# Fitting a nanobody to a YxeA family protein

How do you grip a surface where an exposed aromatic ring sits among charged and polar side chains? The ring invites a greasy partner, while its neighbors need compensation for any water they lose. That is the problem posed by this patch of strands and loops on a YxeA family protein.

Here is the target: MFKDQAYTQIKGEGKLDNQHKQYEYTLPAYNEKGEEIQLTFSKFGEDQFKQGAYLRLYMKDKDGKKVVTSYEEVKKEELPDKVKEKLQATP

And here is the starting nanobody: QLQLVESGGGLVQAGGSMRLSCAASGSIIGYVVGWHRQAPGKQRELVAAILDDITVYDDSVKGRFTISRDNTKNTVYLQMNSLKVEDTAVYYCARWDGYNPKYDPYWGQGTQVTVSS

Every structure, and every effect of an edit, comes from computation rather than measurement. Numbering runs sequentially along each chain, without antibody conventions. Each variant is built on the best design so far, the incumbent, and compared with it.

## CDR3 along the target's strands

We begin with G98L, at a CDR3 glycine whose backbone hydrogen-bonds to target Q22. The modelled interface deteriorates. Leucine rests against target Q22 and F44, but that hydrogen bond disappears, as does the backbone pairing of binder Y99 with target S42. The added bulk probably pushes the loop out of position.

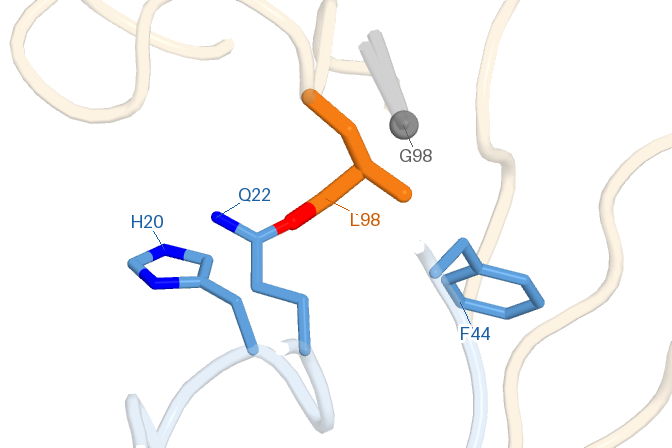
G98L, with the old residue in gray, the new in orange, and target H20, Q22 and F44 in blue. Throughout, dashed lines are the polar contacts of just the one model drawn; the discussion ignores those that don't recur across predictions.

Next door, Y99L replaces a tyrosine that pairs with the backbone of target S42 and lies across T69, S70 and Y71. The edit is predicted to be tolerated, but a tie leaves the incumbent in place. Leucine keeps all those contacts, suggesting that the aromatic ring is dispensable.

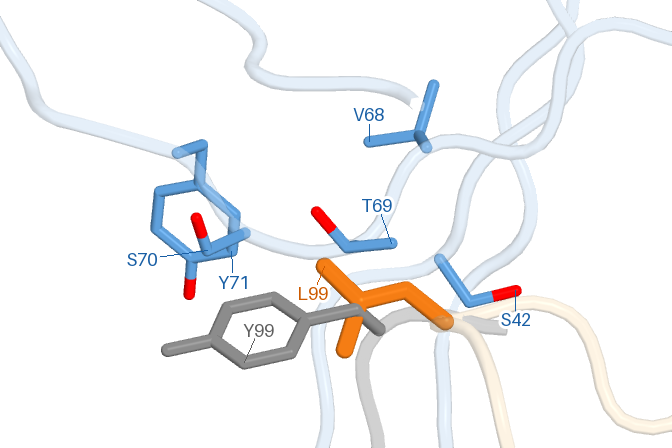
Y99L beside target S42, T69, S70 and Y71.

Y103D changes another tyrosine, which leans on target K62 and V67. The calculation disfavors it. Aspartate only grazes those residues, and binder W96 loses contact with target H20. A nearby lysine might seem to invite an acid, but this position apparently benefits more from a broad packing surface.

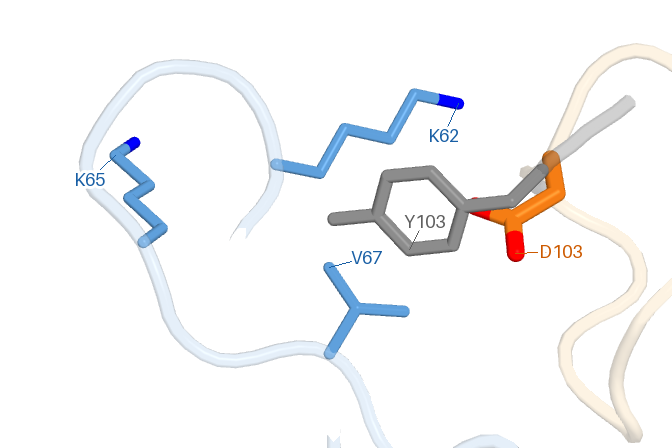
Y103D near target K62, K65 and V67.

What about P101H, where proline sits against target H20 and Q22? The modelled interface is about as good as before. Histidine hydrogen-bonds to Q22, while both this position and binder W96 let go of H20, so gains and losses may cancel.

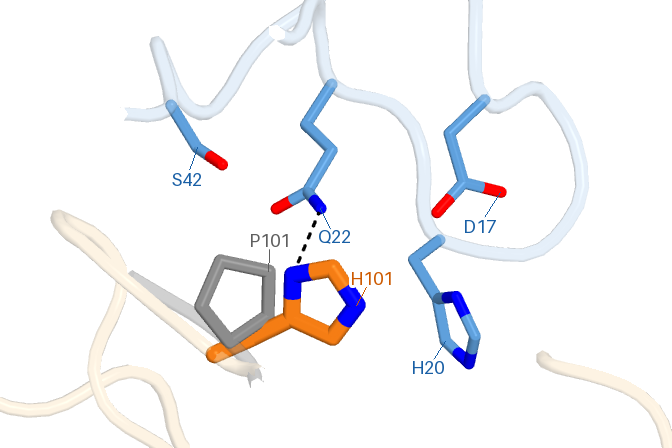
P101H among target D17, H20, Q22 and S42.

## CDR2 and the target's phenylalanine

A49D alters a CDR2 alanine that touches target F44. This is predicted to be damaging. Aspartate still meets the ring, but contacts with target H20 and T69 drop away elsewhere. The likely cost is stripping water from a carboxylate beside a nonpolar group that offers little in return.

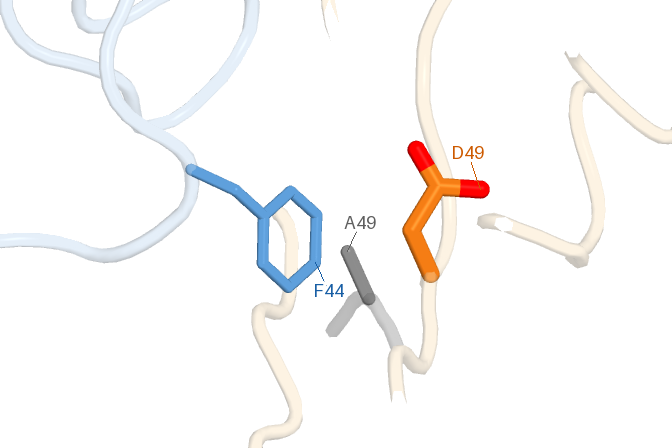
A49D next to target F44.

## The far end of CDR3

Still on the starting sequence, D104L replaces an aspartate that forms a salt bridge with target K62. The modelled interface deteriorates. Leucine finds no lasting partner, and some packing on target Q19, H20 and T69 goes too. Losing the charge pair plausibly matters, and a new one between binder D59 and target K21 does not rescue the variant.

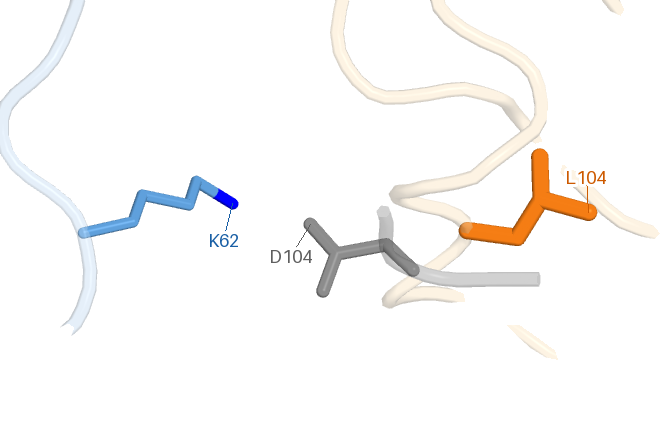
D104L with target K62.

One step along, P105E changes a proline that has no consistent contact with the target. The modelled interface improves, and this variant becomes the incumbent. Glutamate hydrogen-bonds to target H20, and the backbone of binder Y103 gains a bond to target K62. These links seem to outweigh some lost packing by binder L46 and P101.

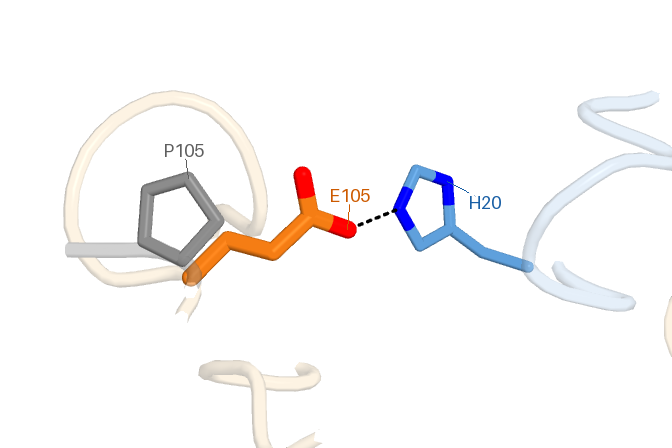
P105E with target H20.

## Around target F44, H20 and Q22

In CDR1, V32T edits a valine resting on target F44. It is disfavored by the calculation. Threonine still touches the ring, but binder W96 loses its hydrogen bond to target Q22. Valine and threonine have nearly the same shape, which points to the hydroxyl as a poor neighbor for phenylalanine.

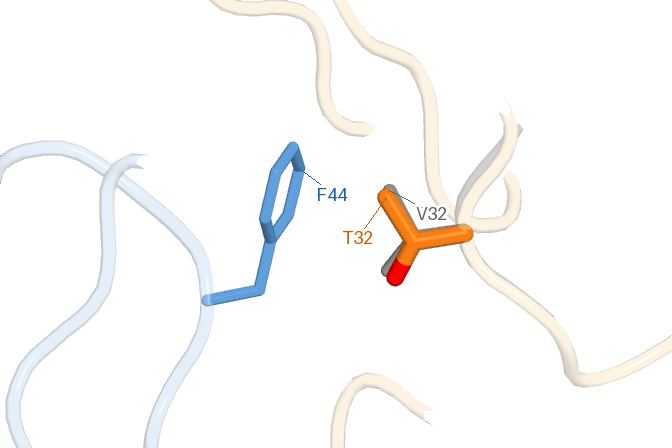
V32T beside target F44.

P101N revisits the CDR3 proline that, in this incumbent, contacts target H20. The edit is predicted to be neutral, so proline stays. Asparagine hydrogen-bonds to target D17 and H20, while target K62 trades its bond with binder Y103 for a salt bridge with binder D104. The new hydrogen bonds may merely replace those made with water.

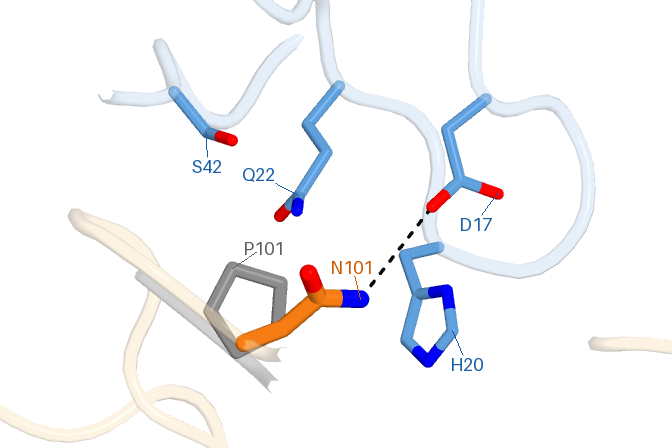
P101N among target D17, H20, Q22 and S42.

Back in CDR2, V56E replaces a valine lying against target K21, F44 and G45. The modelled interface holds level, and the edit is set aside. Glutamate preserves that packing and bonds to the backbone of target E46, but also approaches its negative charge. Attraction and repulsion may offset each other.

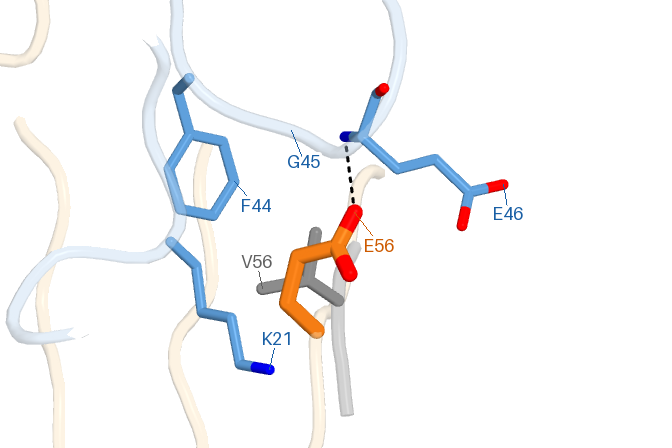
V56E near target K21, F44, G45 and E46.

L51Y puts a ring where a CDR2 leucine meets target F44. The calculation has no clear preference, so leucine remains. Tyrosine makes the same contact, and its extra surface apparently finds nothing more to grip.

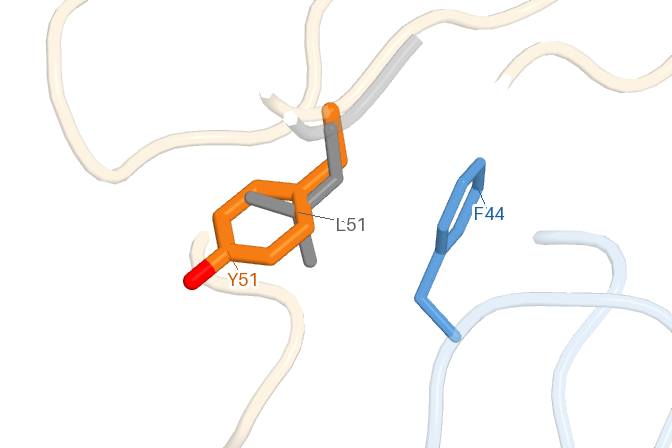
L51Y next to target F44.

Now G98S, at the CDR3 glycine whose backbone bonds to target Q22. This edit is predicted to be advantageous and joins P105E in the incumbent. The bond persists and no new contact appears, so the contacts do not explain the gain. Perhaps serine limits the loop's flexibility while fitting where leucine is too large.

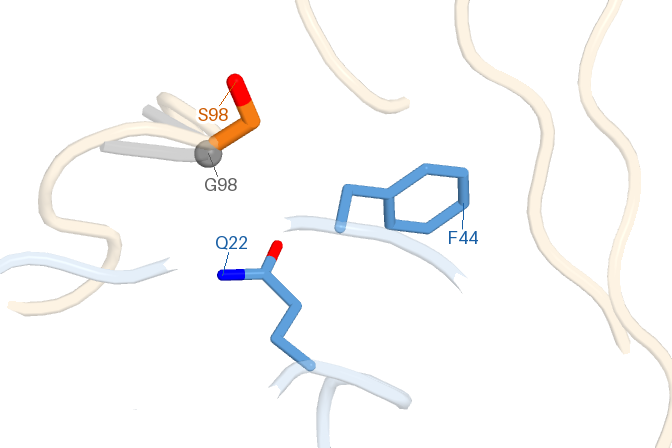
G98S with target Q22 and F44.

On this new background comes V32T again, with the valine still against target F44. Once more, the modelled interface deteriorates. Threonine keeps the contact, binder N100 and P101 gain contacts with target V68 and Q22, and this time binder W96 loses nothing. That strengthens the inference that polarity at this position is itself the trouble.

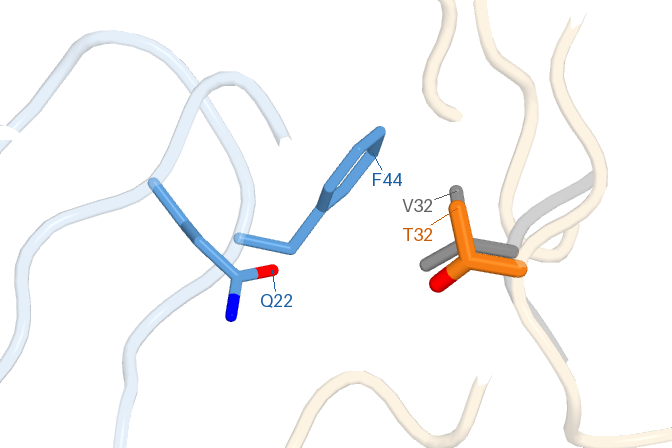
V32T with target Q22 and F44.

## The flanks of CDR3 and CDR1

D97S changes a CDR3 aspartate that only brushes target T69. The calculation favors it, and it is carried forward with G98S/P105E. Serine makes just glancing contact with target Q22 and T69, but binder N100 gains a hydrogen bond to the backbone of target V68. The benefit may be indirect, with the loop settling differently once the charge is gone.

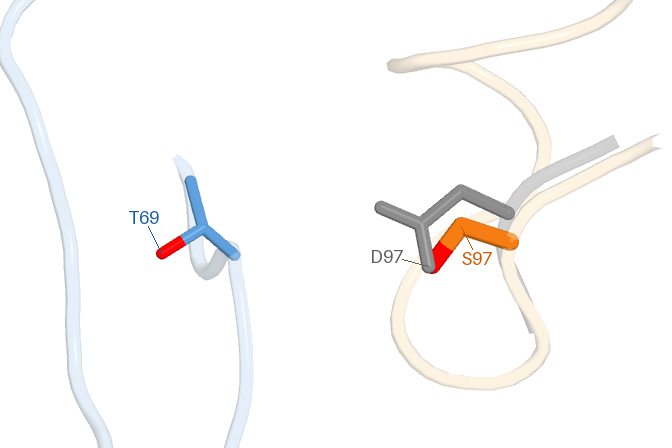
D97S near target T69.

E105H exchanges the glutamate that hydrogen-bonds to target H20. The swap is predicted to be tolerated, without displacing the incumbent. Histidine also bonds to H20, and binder L46 regains its contact there. Hydrogen bonding, more than negative charge, appears to be what this position contributes.

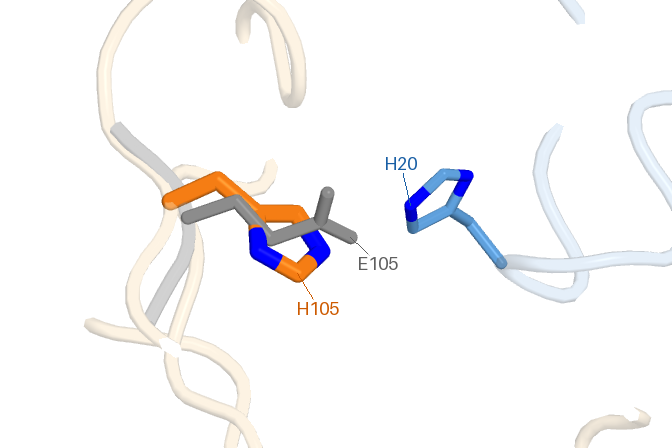
E105H beside target H20.

In CDR1, I29A trims an isoleucine with no persistent target contact. The modelled interface is essentially unchanged, and isoleucine stays. Alanine makes no steady contact either, presumably because the position lies outside the interface.

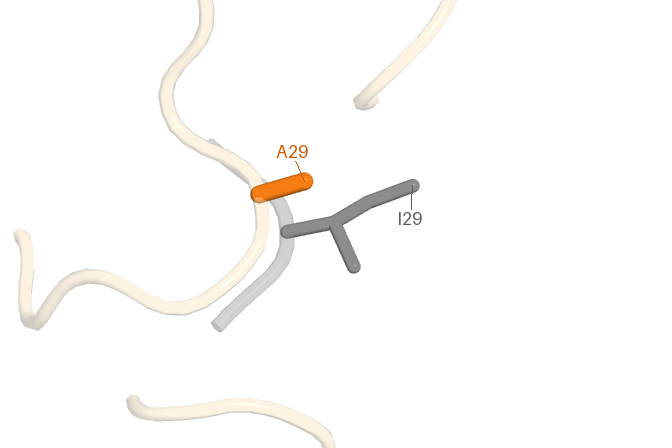
I29A, with no target residue near enough to show.

## What this target asks of a binder

The best design overall is D97S/G98S/P105E. The calculation favors it over the start by a wide margin and predicts its interface with confidence.

Its sequence is: QLQLVESGGGLVQAGGSMRLSCAASGSIIGYVVGWHRQAPGKQRELVAAILDDITVYDDSVKGRFTISRDNTKNTVYLQMNSLKVEDTAVYYCARWSSYNPKYDEYWGQGTQVTVSS

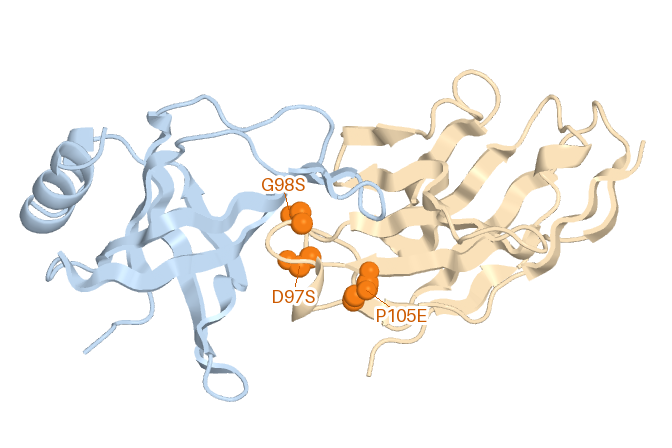
The whole complex, with the target pale blue, the binder pale orange, and the side chains of D97S/G98S/P105E as orange spheres.

The predictions favor a largely nonpolar cradle for target F44, built from binder V32, A49, L51, I54 and V56. Tyrosine at 51 or glutamate at 56 is accommodated, but avoid threonine at 32 and aspartate at 49.

In CDR3, they favor small serines at 97 and 98, with backbone hydrogen bonds from binder 98 to target Q22 and from binder 99 to target S42. Position 99 takes either tyrosine or leucine for packing, and 105 does well with a side chain that can hydrogen-bond to target H20. Binder W96, against target H20 and Q22, and binder K102, paired with target E24, also belong to the modelled interface, though no variant tests them.

The predictions argue against bulk at binder 98, a short acid in place of Y103, and leucine in place of D104, even though that aspartate's salt bridge is absent from the final model. Overall, they favor keeping the target's ring in nonpolar company and tuning the loop beside it without disturbing its backbone bonds.